# Interface changes in a minibinder against an NlpC/P60 domain

The target was an NlpC/P60 domain-containing protein from an Actinomycetota bacterium.

Target sequence: MISLVVAGTPAMADSELGVGTEIGASWAPGRLILVSRSEPTMRPIGVSHSPAKAVKYLMELADAKAGGYLGHCLKLADDAYMPKGPRVGSALEQWHRAKDAGVAHPKDPDPPVGAQMFWDPGHYAGHIATYVGDGRAVTNMPDGSVKAIKWRSMNDWGPYLGWASPYYK

Starting binder sequence: DDDEDDDDEDEELMHEFMRIMRKLFKVMRKAGMSKESTDKIYEEILNNKNVKDNKDGVKYLQEKLDRVKAAVKAAQ

All structures and binding effects here were computed, and only experiments could confirm them.

## 1. H15L and R22I

Together, H15L and R22I were predicted to destabilize the complex severely, so the starting design remained the baseline. In the binder's first helix, H15 had packed against target S153 and W157 and hydrogen-bonded to W157. R22 had lain against target W157 and G158 and bonded to the N155 backbone. Aliphatic side chains cannot form these hydrogen bonds, which may have mattered, but the candidate yielded no reliable binding pose to examine.

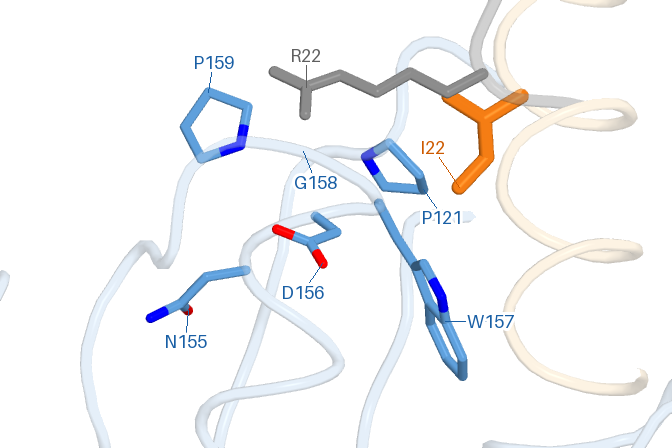
R22I near target N155, W157 and G158, with the old side chain gray, the new one orange and target residues blue. The close-ups each come from a single predicted structure, whose polar contacts are dashed; the discussion ignores those that don't recur across predictions.

## 2. R22H and D39N

Once R22H and D39N were made, the predicted interaction was strengthened, and this candidate became the baseline. Binder H22 gave up the bond to target N155 but kept W157 and G158 and added P121, plausibly because a compact ring suits that surface. In the second helix, neutral N39 packed against target Y124, which the charged aspartate had only grazed. Either change could have supplied the benefit.

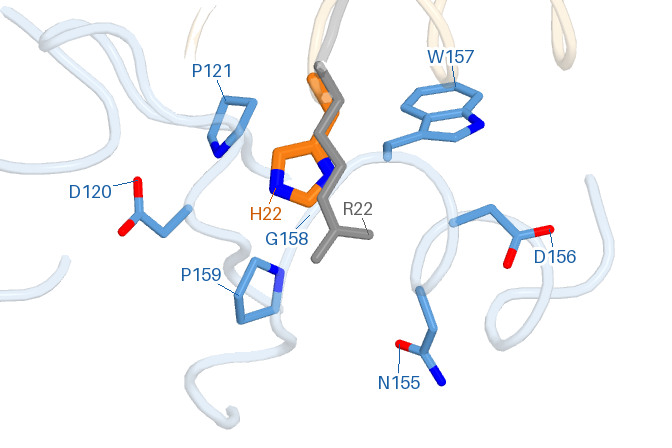
R22H beside target P121, N155, W157 and G158.

## 3. M18L and R29K

M18L with R29K was a large predicted loss for binding and was discarded. Binder M18 had rested on target P142 and W157, while R29 formed a salt bridge with D120, packed against G122 and bonded to its backbone. No dependable pose emerged. Although both changes were conservative, branched leucine is less adaptable than methionine, and lysine lacks arginine's broad hydrogen-bonding group.

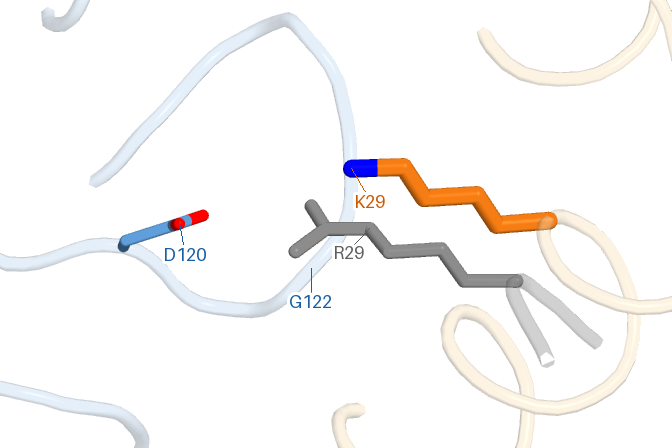
R29K with target D120 and G122.

## 4. R19E and L46A

The R19E and L46A pair strongly destabilized the modelled complex and was dropped. Binder R19 had formed a salt bridge with target D156, and L46, in the second helix, had covered target G71. Glutamate would put like charges together, and alanine would offer less packing surface. Both explanations remained inferences, since the binder could not be placed with confidence.

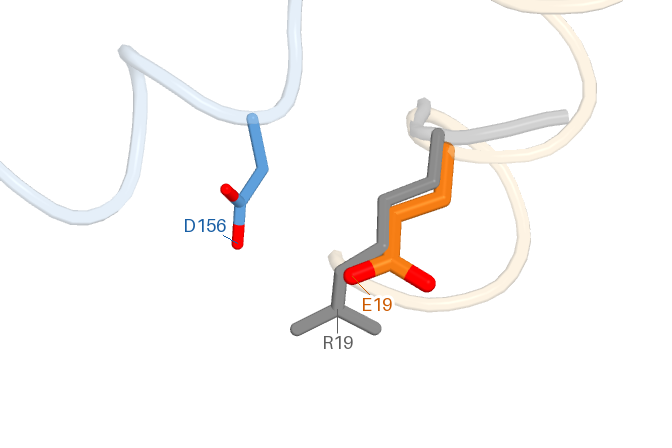
R19E near target D156, with the candidate overlaid on the earlier pose.

## 5. Y42L and N54L

With Y42L and N54L in place, the predicted interaction was badly undermined, and the baseline stood. Binder Y42 had packed against target H123 and A125, whereas N54, in the third helix, had only brushed target D143. Losing the tyrosine's broad ring was a plausible cause, but the position of the bound candidate was uncertain and N54L could not be excluded.

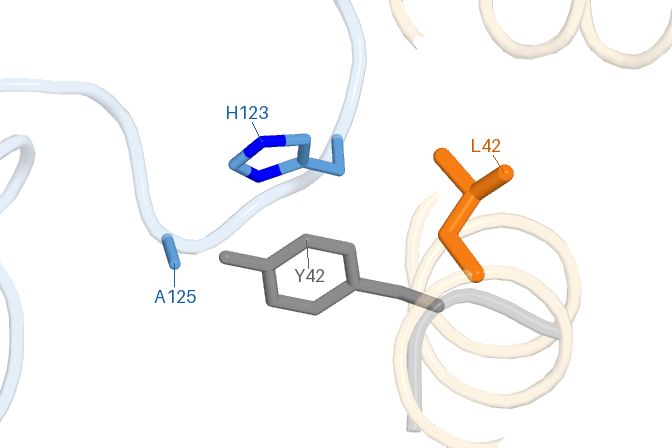
Y42L near target H123 and A125, with the candidate overlaid on the earlier pose.

## 6. S34R and K35Q

S34R with K35Q was a predicted gain for binding, and both were carried forward. Binder loop position 34 had no persistent target contact before or after, and Q35 made less contact with target Y124 than the lysine had. Elsewhere, binder Y42 gained packing against Y124, E43 hydrogen-bonded to it, and M21 met target H123. The benefit may therefore have been indirect, through a better fit against this target loop.

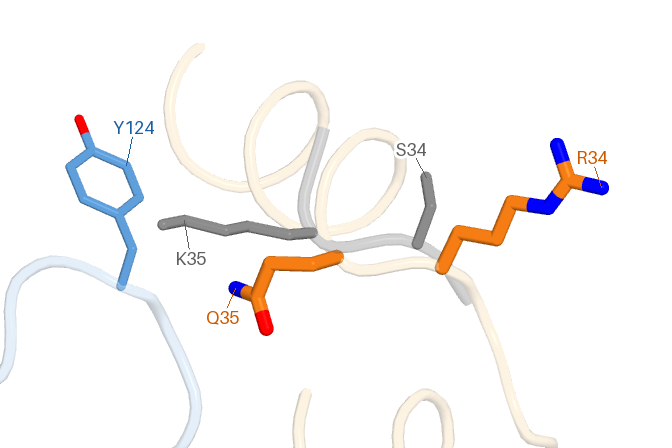
K35Q and S34R with target Y124.

## 7. Y42A and L46V

Y42A and L46V were predicted to destabilize the complex greatly and were not kept. Binder Y42 had spanned target H123, Y124 and A125, but alanine held no steady contact. V46 touched target L70 instead of G71. The pose shifted, separating binder M21 from target H123 and binder E43 from Y124. The larger side chains had probably helped seat the second helix.

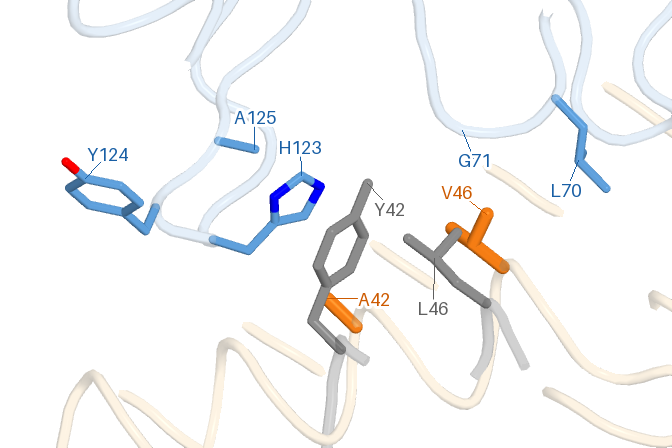
Y42A and L46V with target L70, G71, H123, Y124 and A125.

## 8. D7E and R29Y

After D7E and R29Y, the computed interaction was much weaker, leaving the baseline in place. Binder D7 had made only marginal contact with target K65, and glutamate retained its charge. Tyrosine, however, could not reproduce the salt bridge from binder R29 to target D120. That was the likelier cause, though no credible pose was available to check it.

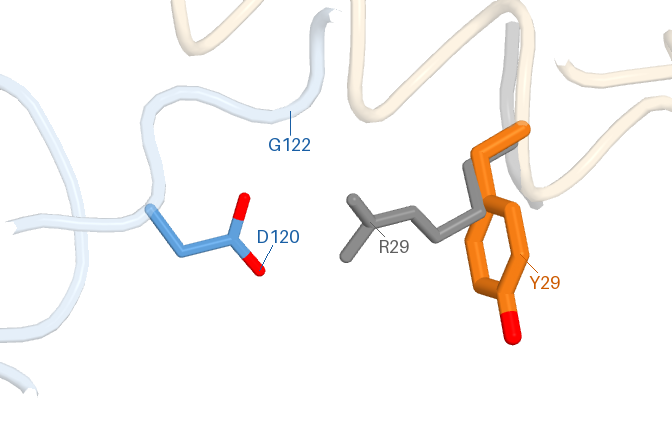
R29Y near target D120 and G122, with the candidate overlaid on the earlier pose.

## 9. H22K and N54K

H22K with N54K was a major predicted loss for binding and was set aside. Binder H22 had fitted against target P121, W157 and G158, and N54 had lain at the edge of D143. The candidate had no well-defined pose. Histidine and arginine both have flat, polar groups that lysine and isoleucine lack, which could explain the pattern at position 22, although each was tested alongside other changes.

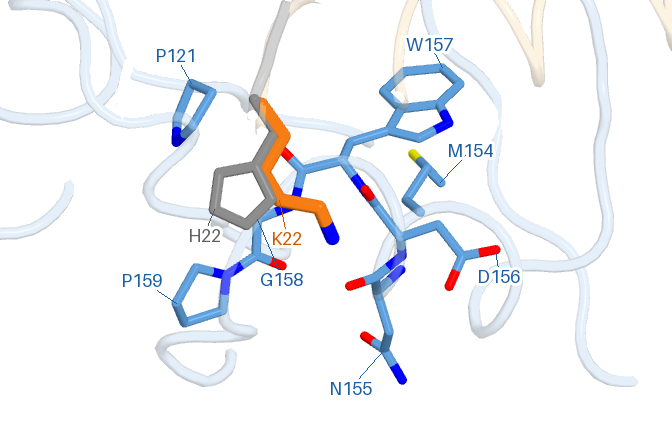
H22K near target P121, W157 and G158, with the candidate overlaid on the earlier pose.

## 10. V51I and K52E

V51I and K52E left the predicted stability of the complex essentially unchanged, so the baseline was retained. In this binder loop, V51 had lightly touched target L70, P142 and D143, while the larger isoleucine packed against L70. Position 52 stayed in faint contact with D143 despite the charge reversal. Binder E43 lost its packing against target Y124, perhaps offsetting any benefit.

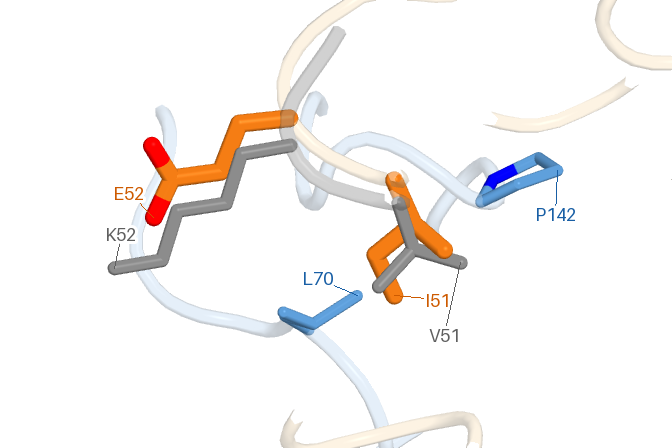
V51I and K52E with target L70 and P142.

## 11. F25A and Y42F

Once F25A and Y42F were introduced, the modelled interaction was sharply undermined, and neither was kept. Binder F25 had covered target G122 and H123, but alanine reached only G122. F42 retained target H123 and lost Y124 and A125. Binder H15 gained packing against target S153, yet the M21 contact with H123 and the R29 salt bridge to D120 disappeared. The phenylalanine ring at 25, the tyrosine hydroxyl at 42, or both apparently supported this patch.

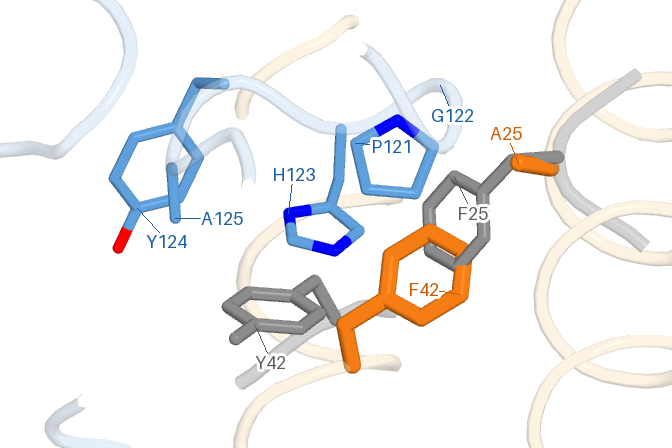
F25A and Y42F with target G122, H123, Y124 and A125.

## 12. E11R and M14Y

E11R with M14Y was a large loss for predicted binding and was rejected. Binder E11 had lightly contacted target K147 and I149, while M14 packed against M141, P142 and D143. Arginine could have repelled K147, and a rigid tyrosine could have crowded the methionine's site. Without a trustworthy pose, neither idea could be checked.

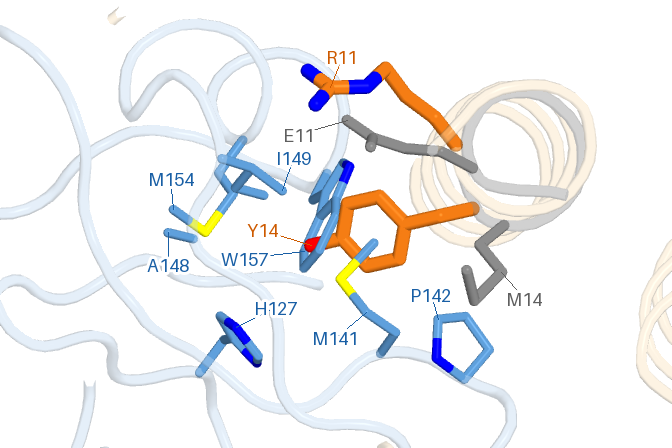
M14Y and E11R near target M141, P142 and I149, with the candidate overlaid on the earlier pose.

## 13. M14Q and L24T

M14Q and L24T stabilized the predicted complex, giving a new baseline. Binder Q14 preserved the packing against target M141 and P142 and added hydrogen bonds to D143 and S145. Binder N54 also came to pack against D143 and bond to it. Glutamine, similar to methionine in length but polar at its tip, appeared to suit this mixed surface. Position 24 had no lasting target contact in either form, although an indirect contribution remained possible.

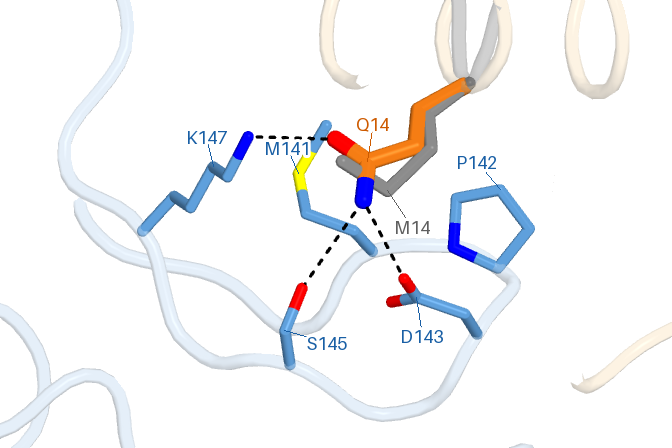
M14Q with target M141, P142, D143 and S145.

## 14. Q35E and N54F

With Q35E and N54F made, the predicted interaction was weakened, and the baseline held. Binder position 35 still only skimmed target Y124. F54 packed against target P142 and D143 but lacked the asparagine's hydrogen bond to D143. Binder Q14 gained packing and a backbone bond at D143 while losing its bond to S145, and binder D10 came close to the like-charged D143. The added packing seemingly did not repay these polar costs.

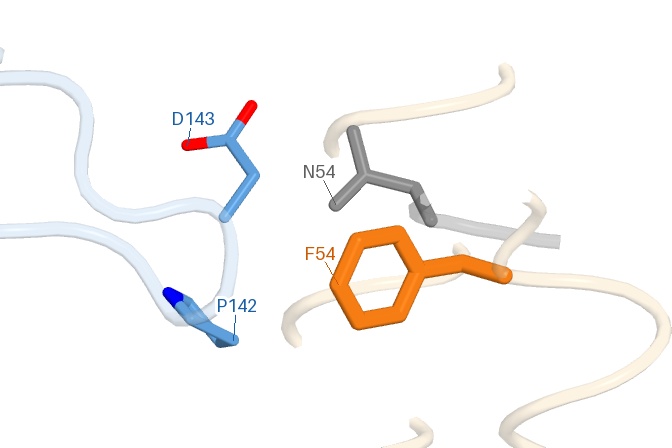
N54F with target P142 and D143.

## 15. E4T and D66A

E4T with D66A was roughly binding-neutral in the prediction and was not adopted. These binder positions, in the first and third helices, had no sustained target contact before or after, consistent with the negligible effect of removing their charges.

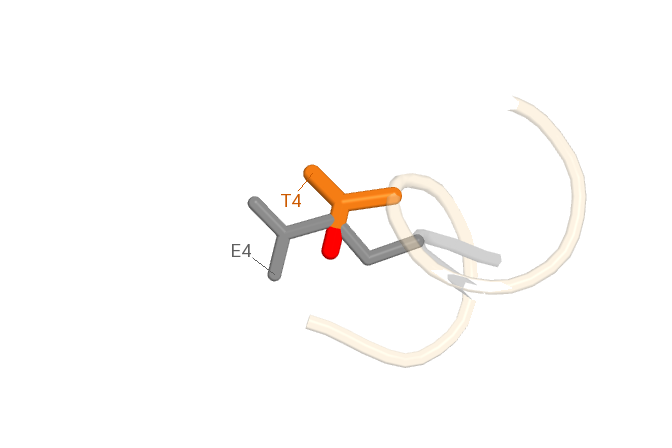
E4T, with no target residue close enough to be drawn.

## Best design and target preferences

The best design was candidate 13, carrying M14Q, R22H, L24T, S34R, K35Q and D39N. It was predicted to bind far better than the starting design, with a confidently modelled interface.

Final binder sequence: DDDEDDDDEDEELQHEFMRIMHKTFKVMRKAGMRQESTNKIYEEILNNKNVKDNKDGVKYLQEKLDRVKAAVKAAQ

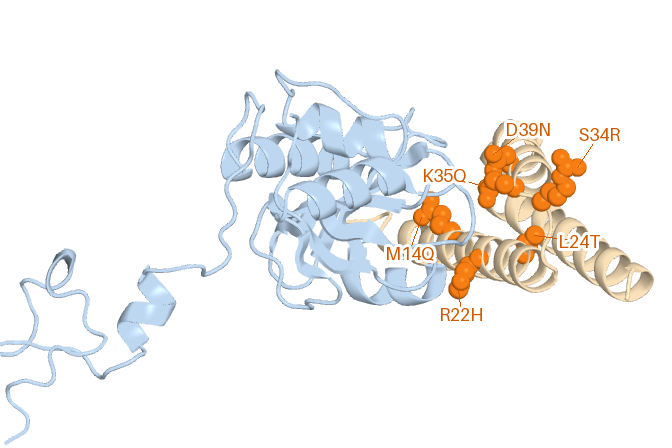
The whole final complex, with the target pale blue, the binder pale orange and side chains that differ from the start as orange spheres.

Because changes came in pairs, preferences at single positions remained inferences. Along the first helix, the predictions favored complementary charges: binder D7, E11, R19 and R29 opposite target K65, K147, D156 and D120, respectively. They also favored hydrophobic F17 and M18 against target P142, and H15, M18 and H22 around W157. Target D143 was best met by neutral hydrogen-bonding side chains, binder Q14 and N54.

The target loop from G122 to A125 favored broad packing from binder M21, F25 and Y42, with polar N39 and E43 at Y124, while binder L46 covered target G71. The predictions argued against reversing the paired charges, replacing R29, shrinking F25, Y42 or L46, and exchanging the polar groups at 15, 22 or 54 for purely hydrophobic ones. Even the conservative M18L, R29K and Y42F appeared only in candidates predicted to bind far worse.